Side-chain requirements of a minibinder for a surface-adhesin protein E-like domain

The surface covered by the binder consists mainly of β-strands, together with adjoining loops and a short helical stretch, and it mixes aromatic and aliphatic side chains with polar and acidic ones. It belongs to a surface-adhesin protein E-like domain-containing protein from Alphaproteobacteria. The binder is a largely helical chain of 80 residues.

Target sequence: MKRIVIGATALLVAAGPAAAENWNAYSRSANNVFMADVDSIASTDGVTSVVIAMVPLRAEAGDYSHSLETYEFQCDRNRWRPAGVVEIGPDGAELDRFPEEGADWEPIRANTQPDFLKQIACDGSRADPPTWPTIRAFIDAGRP

Starting binder sequence: SEEIRKIREALENALNEWGVLRILFNAVREREDAKDPAREYMRKHKVSPALREGLELLVKGDRHEAAMVLRKLENPLVEY

All structures and binding effects described here are computed, and none is measured. Every mutation is in the binder, and each mutant is compared with the incumbent, the best design up to that point.

1. Arg63Val, Asn75Phe and Pro76Ile together are expected to reduce affinity greatly. In the starting design, Arg63 of helix 5 forms a salt bridge with target Asp96 and lies against target Phe98, while Asn75 only grazes target Gln113 and Pro76 has no stable partner. The mutant cannot be placed reliably on the target. Loss of the salt bridge is a plausible cause, but the three mutations cannot be separated.

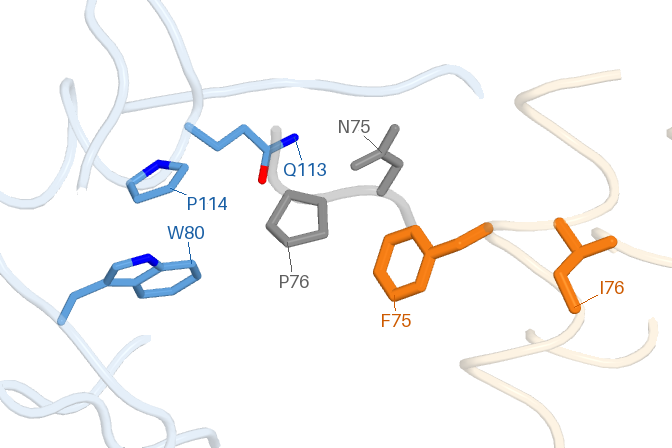
Asn75Phe and Pro76Ile overlaid on the incumbent's pose near target Trp80, Gln113 and Pro114, with old side chains gray, new ones orange and target residues blue. Each close-up shows one of several predicted models, with close polar atoms joined by dashes; the text follows the consensus of the predictions, so the two can differ.

2. With Glu74Trp, computed binding goes down sharply. The helix 5 glutamate hydrogen-bonds to target Ser29 and Asn32 and rests against target Phe34 and Met54. Tryptophan yields no dependable complex, probably because its bulky ring cannot accept hydrogen bonds as the carboxylate does.

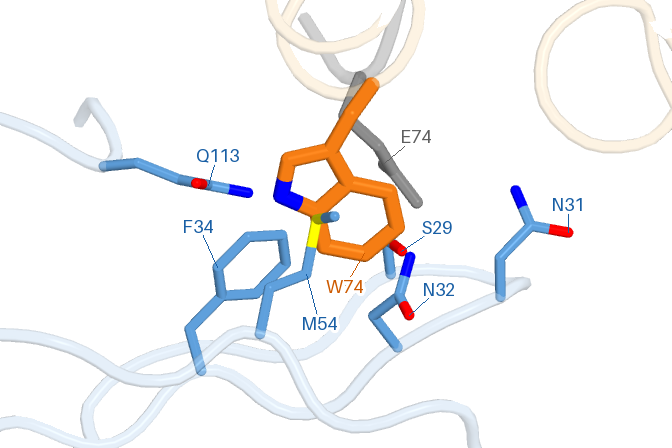
Glu74Trp overlaid on the incumbent's pose, with target Ser29, Asn32, Phe34 and Met54.

3. Arg22Leu is expected to reduce affinity severely. This helix 2 arginine only brushes target Ser65 and Ser67, so its modelled contacts do not explain why the mutant lacks a well-defined binding mode.

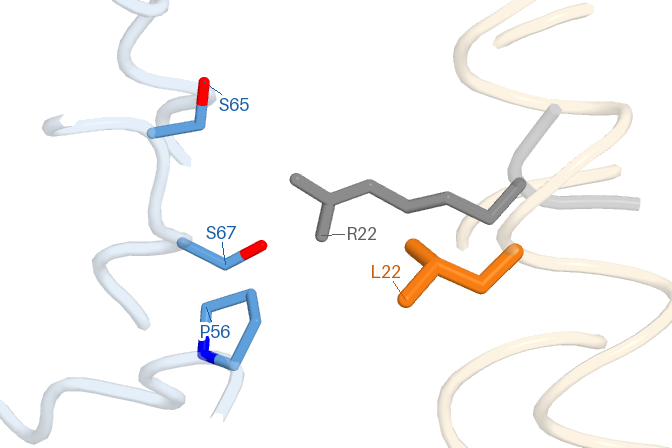
Arg22Leu beside target Pro56, Ser65 and Ser67.

4. Combining His64Glu with Tyr80Arg sends computed binding far down. His64 in helix 5 contacts target Phe98 and hydrogen-bonds to the backbone of target Pro99, and the terminal Tyr80 lies against target Phe116. The mutant's placement is uncertain. Both mutations put a charge where a ring met a phenylalanine, and either could be responsible.

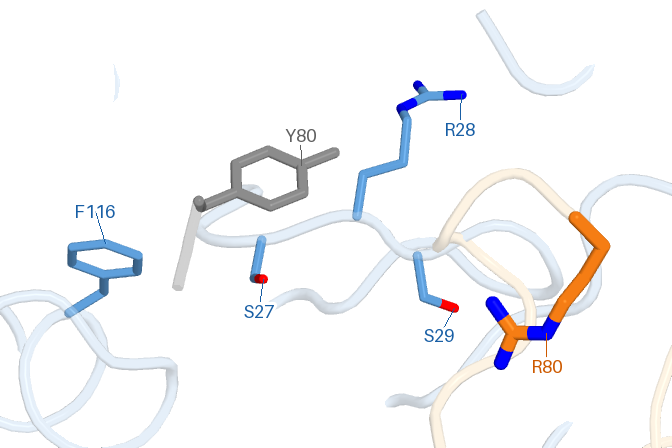
Tyr80Arg overlaid on the incumbent's pose, with target Arg28 and Phe116.

5. Asn75Glu, Leu77Asn and Tyr80Pro are expected to enhance affinity, and this mutant becomes the incumbent. Pro80 keeps the contact with target Phe116, suggesting that a compact nonpolar ring suffices. Asn77 lightly touches target Arg28 and Ser29, where leucine had no stable contact, and Glu75 has no steady partner. Binder Arg71 trades packing against target Pro82 for polar bonds to target Glu69, Tyr71 and Gln113, while binder Trp18 and Met68 lose their packing on target Met54 and Glu100, respectively. The gain belongs to the set as a whole.

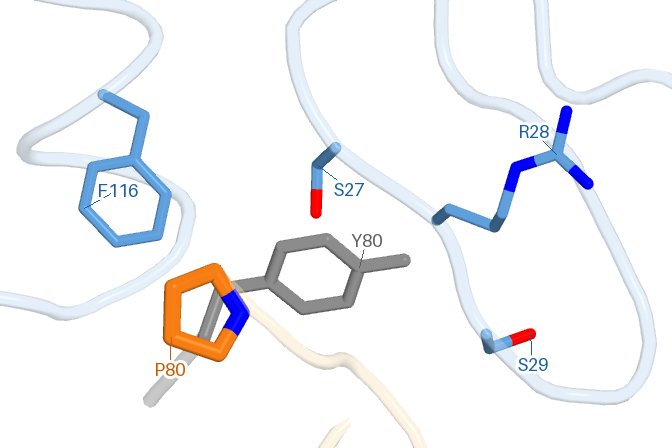
Tyr80Pro with target Ser27, Arg28, Ser29 and Phe116.

6. Trp18Ala brings computed binding down steeply. The helix 2 tryptophan lies against target Asn31 and Asn32, and the alanine mutant finds no reliable orientation. A methyl group offers these amides neither broad packing nor a hydrogen bond, which may account for the loss.

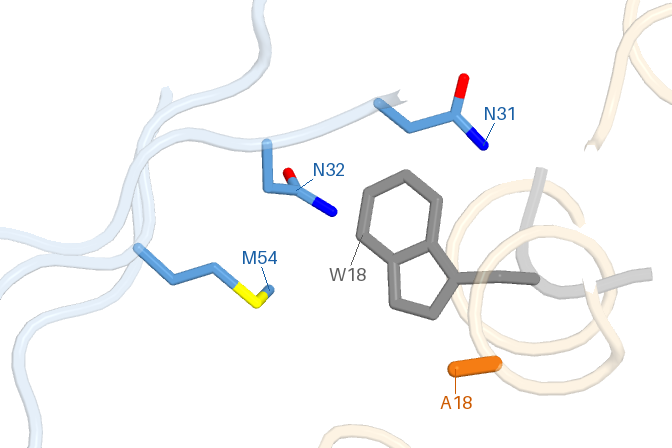
Trp18Ala with target Asn31, Asn32 and Met54.

7. For His64Ala, computed binding goes up, and the mutation is carried forward. Alanine still meets target Phe98, so a small nonpolar side chain appears sufficient there. Binder Trp18, Met68 and Arg71 regain their packing on target Met54, Glu100 and Pro82, respectively, although Arg71 lets go of target Glu69 and Tyr71. The smaller residue may allow the helix to settle differently.

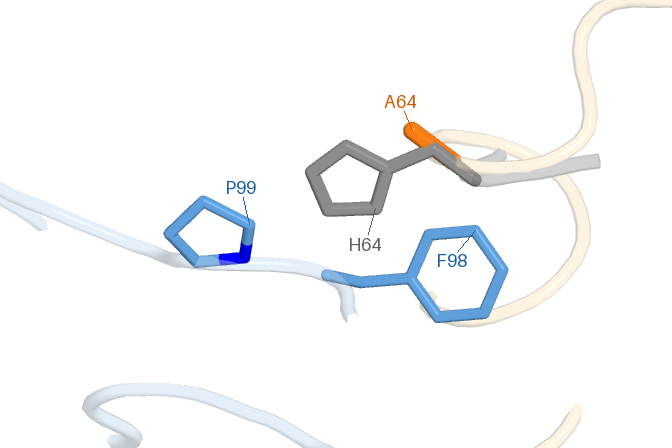
His64Ala beside target Phe98 and Pro99.

8. Met68Lys with Glu75Asn is expected to reduce affinity by a wide margin. Both sit in helix 5, where Met68 leans on target Glu100 and Glu75 skims target Ser29. No trustworthy complex emerges, and these modest contacts do not explain so large a loss.

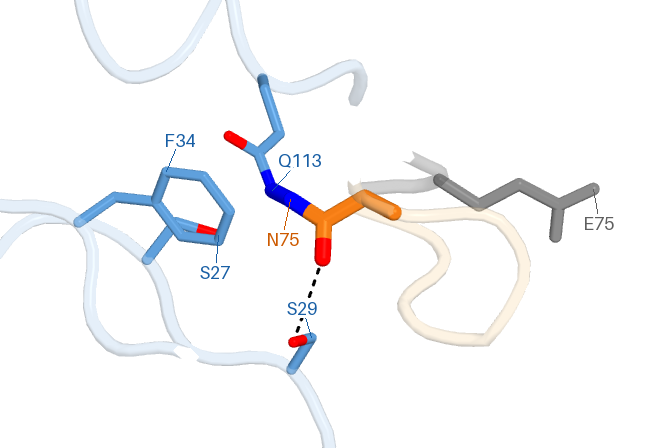
Glu75Asn with target Ser27, Ser29, Phe34 and Gln113.

9. When Trp18Ala, Met68Lys and Glu75Asn are combined, computed binding again goes far down. The mutant gives up the tryptophan's packing against target Asn31, Asn32 and Met54, alters the residues facing target Glu100 and Ser29, and has no settled position. This agrees with mutants 6 and 8, whose mutations it unites.

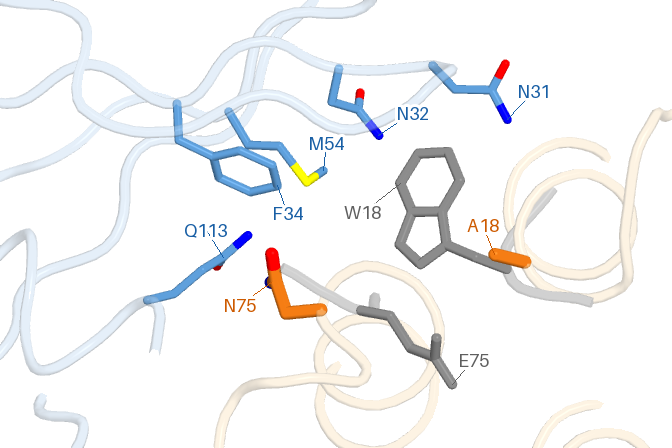
Glu75Asn and Trp18Ala with target Asn31, Asn32, Met54 and Gln113.

10. Leu15Trp and Asn16Val are expected to reduce affinity strongly. In the loop before helix 2, Leu15 rests on target Arg58 and Asn16 hydrogen-bonds to target Asn31. The valine side chain cannot make that bond, and tryptophan may crowd the loop, but the mutant's geometry is too uncertain to support either explanation directly.

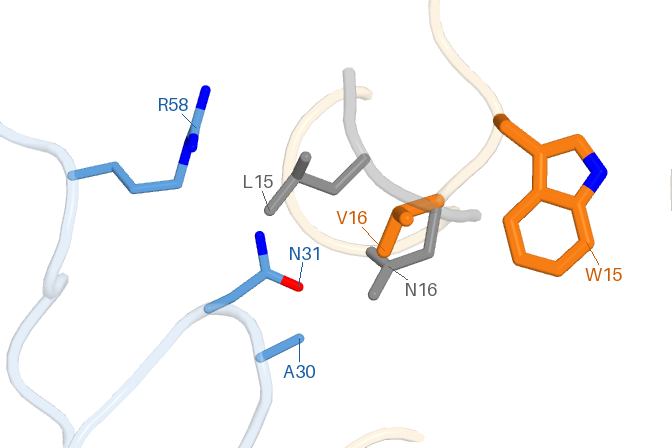
Leu15Trp and Asn16Val overlaid on the incumbent's pose, with target Ala30, Asn31 and Arg58.

11. Arg22Met paired with Glu74Leu drives computed binding down sharply. In the incumbent, Arg22 now hydrogen-bonds to target Ser67 and forms a salt bridge with target Glu87, while Glu74 bonds to target Ser29 and Asn32. The mutant does not dock convincingly. As in mutants 2 and 3, hydrophobic residues seem to be poor substitutes at these charged positions.

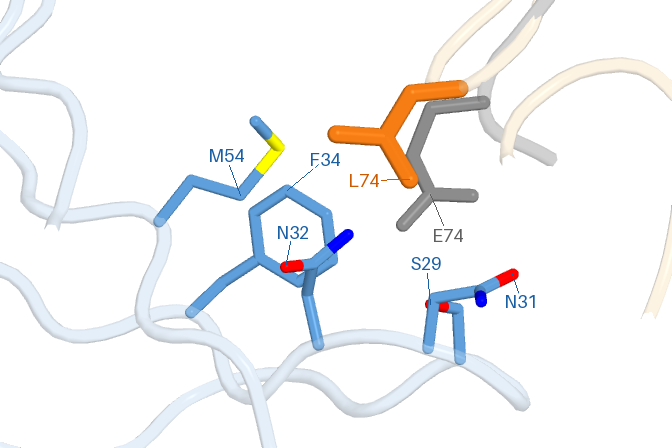
Glu74Leu overlaid on the incumbent's pose, with target Ser29, Asn32 and Phe34.

12. Pro76Ser and Asn77Tyr are expected to reduce affinity greatly. In the C-terminal loop, Pro76 scarcely reaches target Gln113, but Asn77 now fits against target Arg28 and Ser29, bonding through its backbone to target Ser27 and through its side chain to the Arg28 backbone. No reliable arrangement is found for the mutant. Tyrosine may be too large for this site, or losing proline may loosen the loop.

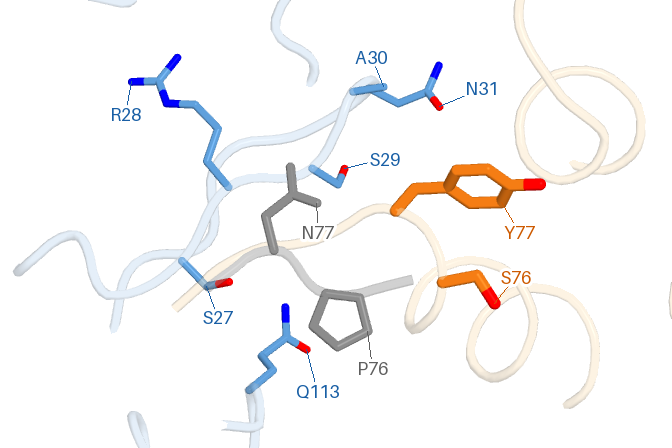
Asn77Tyr and Pro76Ser overlaid on the incumbent's pose, with target Ser27, Arg28, Ser29 and Gln113.

13. With Leu15Phe, Arg71Val and Glu74Leu, computed binding goes down heavily. Leu15 contacts target Arg58, Arg71 in helix 5 lies on target Pro82 and pairs with target Glu100, and Glu74 bonds to target Ser29 and Asn32. Removing both charged groups probably contributes to the poorly defined complex, although no mutation is isolated.

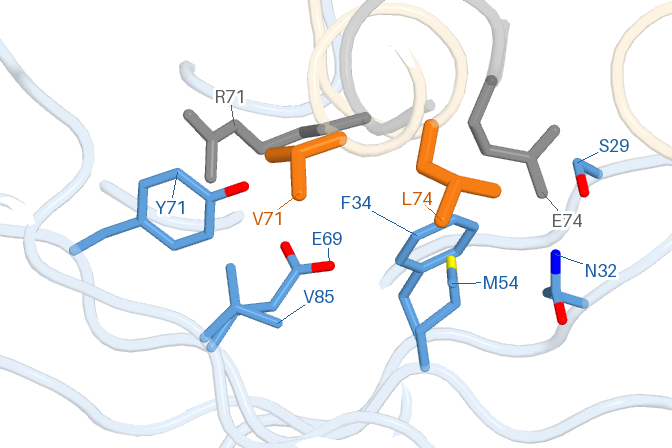
Glu74Leu and Arg71Val overlaid on the incumbent's pose, with target Ser29, Asn32, Glu69 and Tyr71.

14. Glu75Asn with Pro76Glu is expected to enhance affinity, and both enter the incumbent. Two marginal contacts become substantial ones. Asn75, the starting residue restored, hydrogen-bonds to target Gln113 through both backbone and side chain and packs against it and target Pro114, while Glu76 forms a salt bridge with target Arg109. Binder Arg71 also pairs with target Glu69, and binder Val78 meets target Arg28. Since Glu75Asn also occurs in mutants 8 and 9, its value may depend on context, perhaps on a backbone freed from the neighbouring proline.

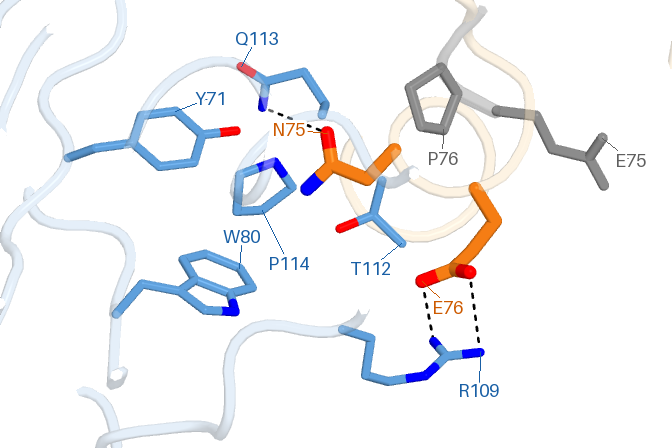
Glu75Asn and Pro76Glu with target Arg109, Gln113 and Pro114, the earlier binder overlaid on the mutant's pose.

15. Asn13Tyr and Arg29Lys take computed binding far down. Asn13 in helix 1 hardly contacts target Arg58, whereas Arg29 in helix 2 lies on target Leu95 and forms a salt bridge with target Asp96. The mutant has no clear binding mode. Lysine keeps the charge but may lack the reach and flat bonding group of arginine, though the tyrosine could also be at fault.

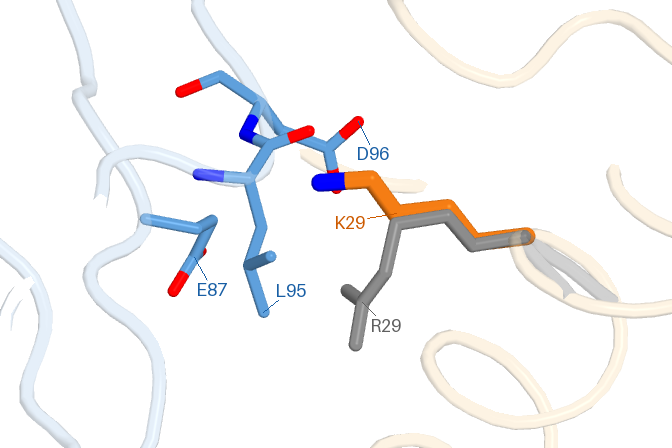
Arg29Lys overlaid on the incumbent's pose, with target Glu87, Leu95 and Asp96.

16. With Trp18Ser and Met68Lys, computed binding goes up, and both are retained. Ser18 replaces the tryptophan's broad packing with a hydrogen bond to target Asn31, which the alanine side chain of mutants 6 and 9 cannot offer. Lys68 only grazes target Glu100, despite their opposite charges. Binder Phe25 gains packing on target Glu87, while binder Arg71, Glu74 and Val78 lose contacts with target Glu69, Phe34 and Arg28, respectively. The new hydrogen bond is a plausible contributor, but neither mutation is tested alone.

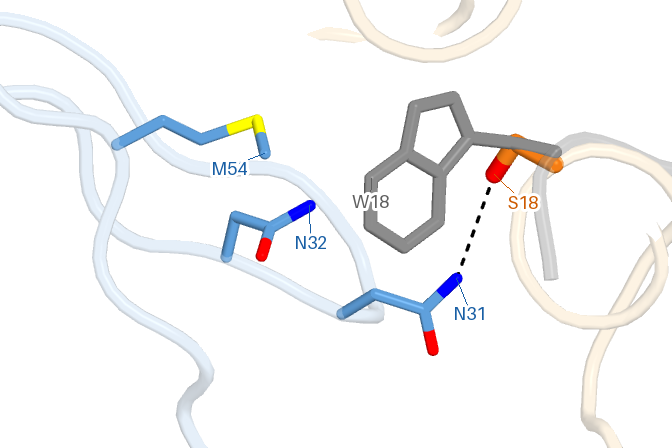
Trp18Ser with target Asn31, Asn32 and Met54.

Mutant 16 is the best design overall, with a confidently modelled interface and predicted binding far above that of the start. It carries Trp18Ser, His64Ala, Met68Lys, Pro76Glu, Leu77Asn and Tyr80Pro.

Final binder sequence: SEEIRKIREALENALNESGVLRILFNAVREREDAKDPAREYMRKHKVSPALREGLELLVKGDRAEAAKVLRKLENENVEP

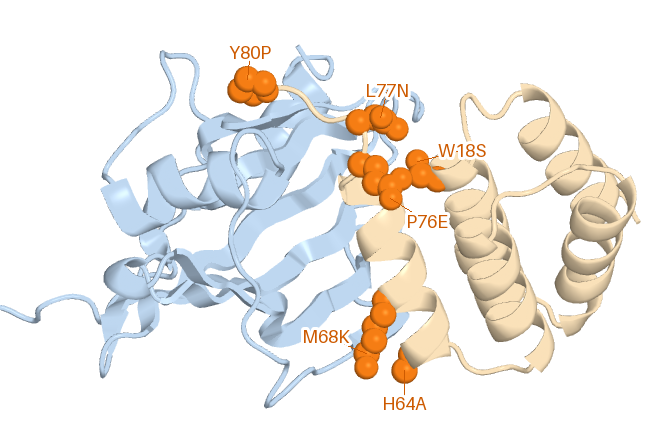
The final complex, with the target pale blue, the binder pale orange and side chains that differ from the start as orange spheres.

The predictions favor a binder that meets the target's acidic residues with arginines: Arg22 opposite target Glu87, Arg29 and Arg63 opposite target Asp96, and Arg71 opposite target Glu100. The target's aromatic residues take mostly nonpolar partners, with binder Phe25, Ala64 and Ala67 around Phe98, and binder Val78 and Pro80 on Phe116. At binder position 64, alanine is preferred to histidine.

Elsewhere, the favored designs use small polar side chains, with binder Asn16 and Ser18 bonding to target Asn31 and binder Asn75 to target Gln113. They also keep binder Glu74, Glu76 and Asn77, although the polar bonds these make in earlier models are absent from the final one. The predictions argue most directly against alanine at binder position 18, leucine at 22 and tryptophan at 74. On the weaker evidence of combined mutations, they also disfavor replacing the other interface arginines or putting aromatic residues at loop positions 15 and 77.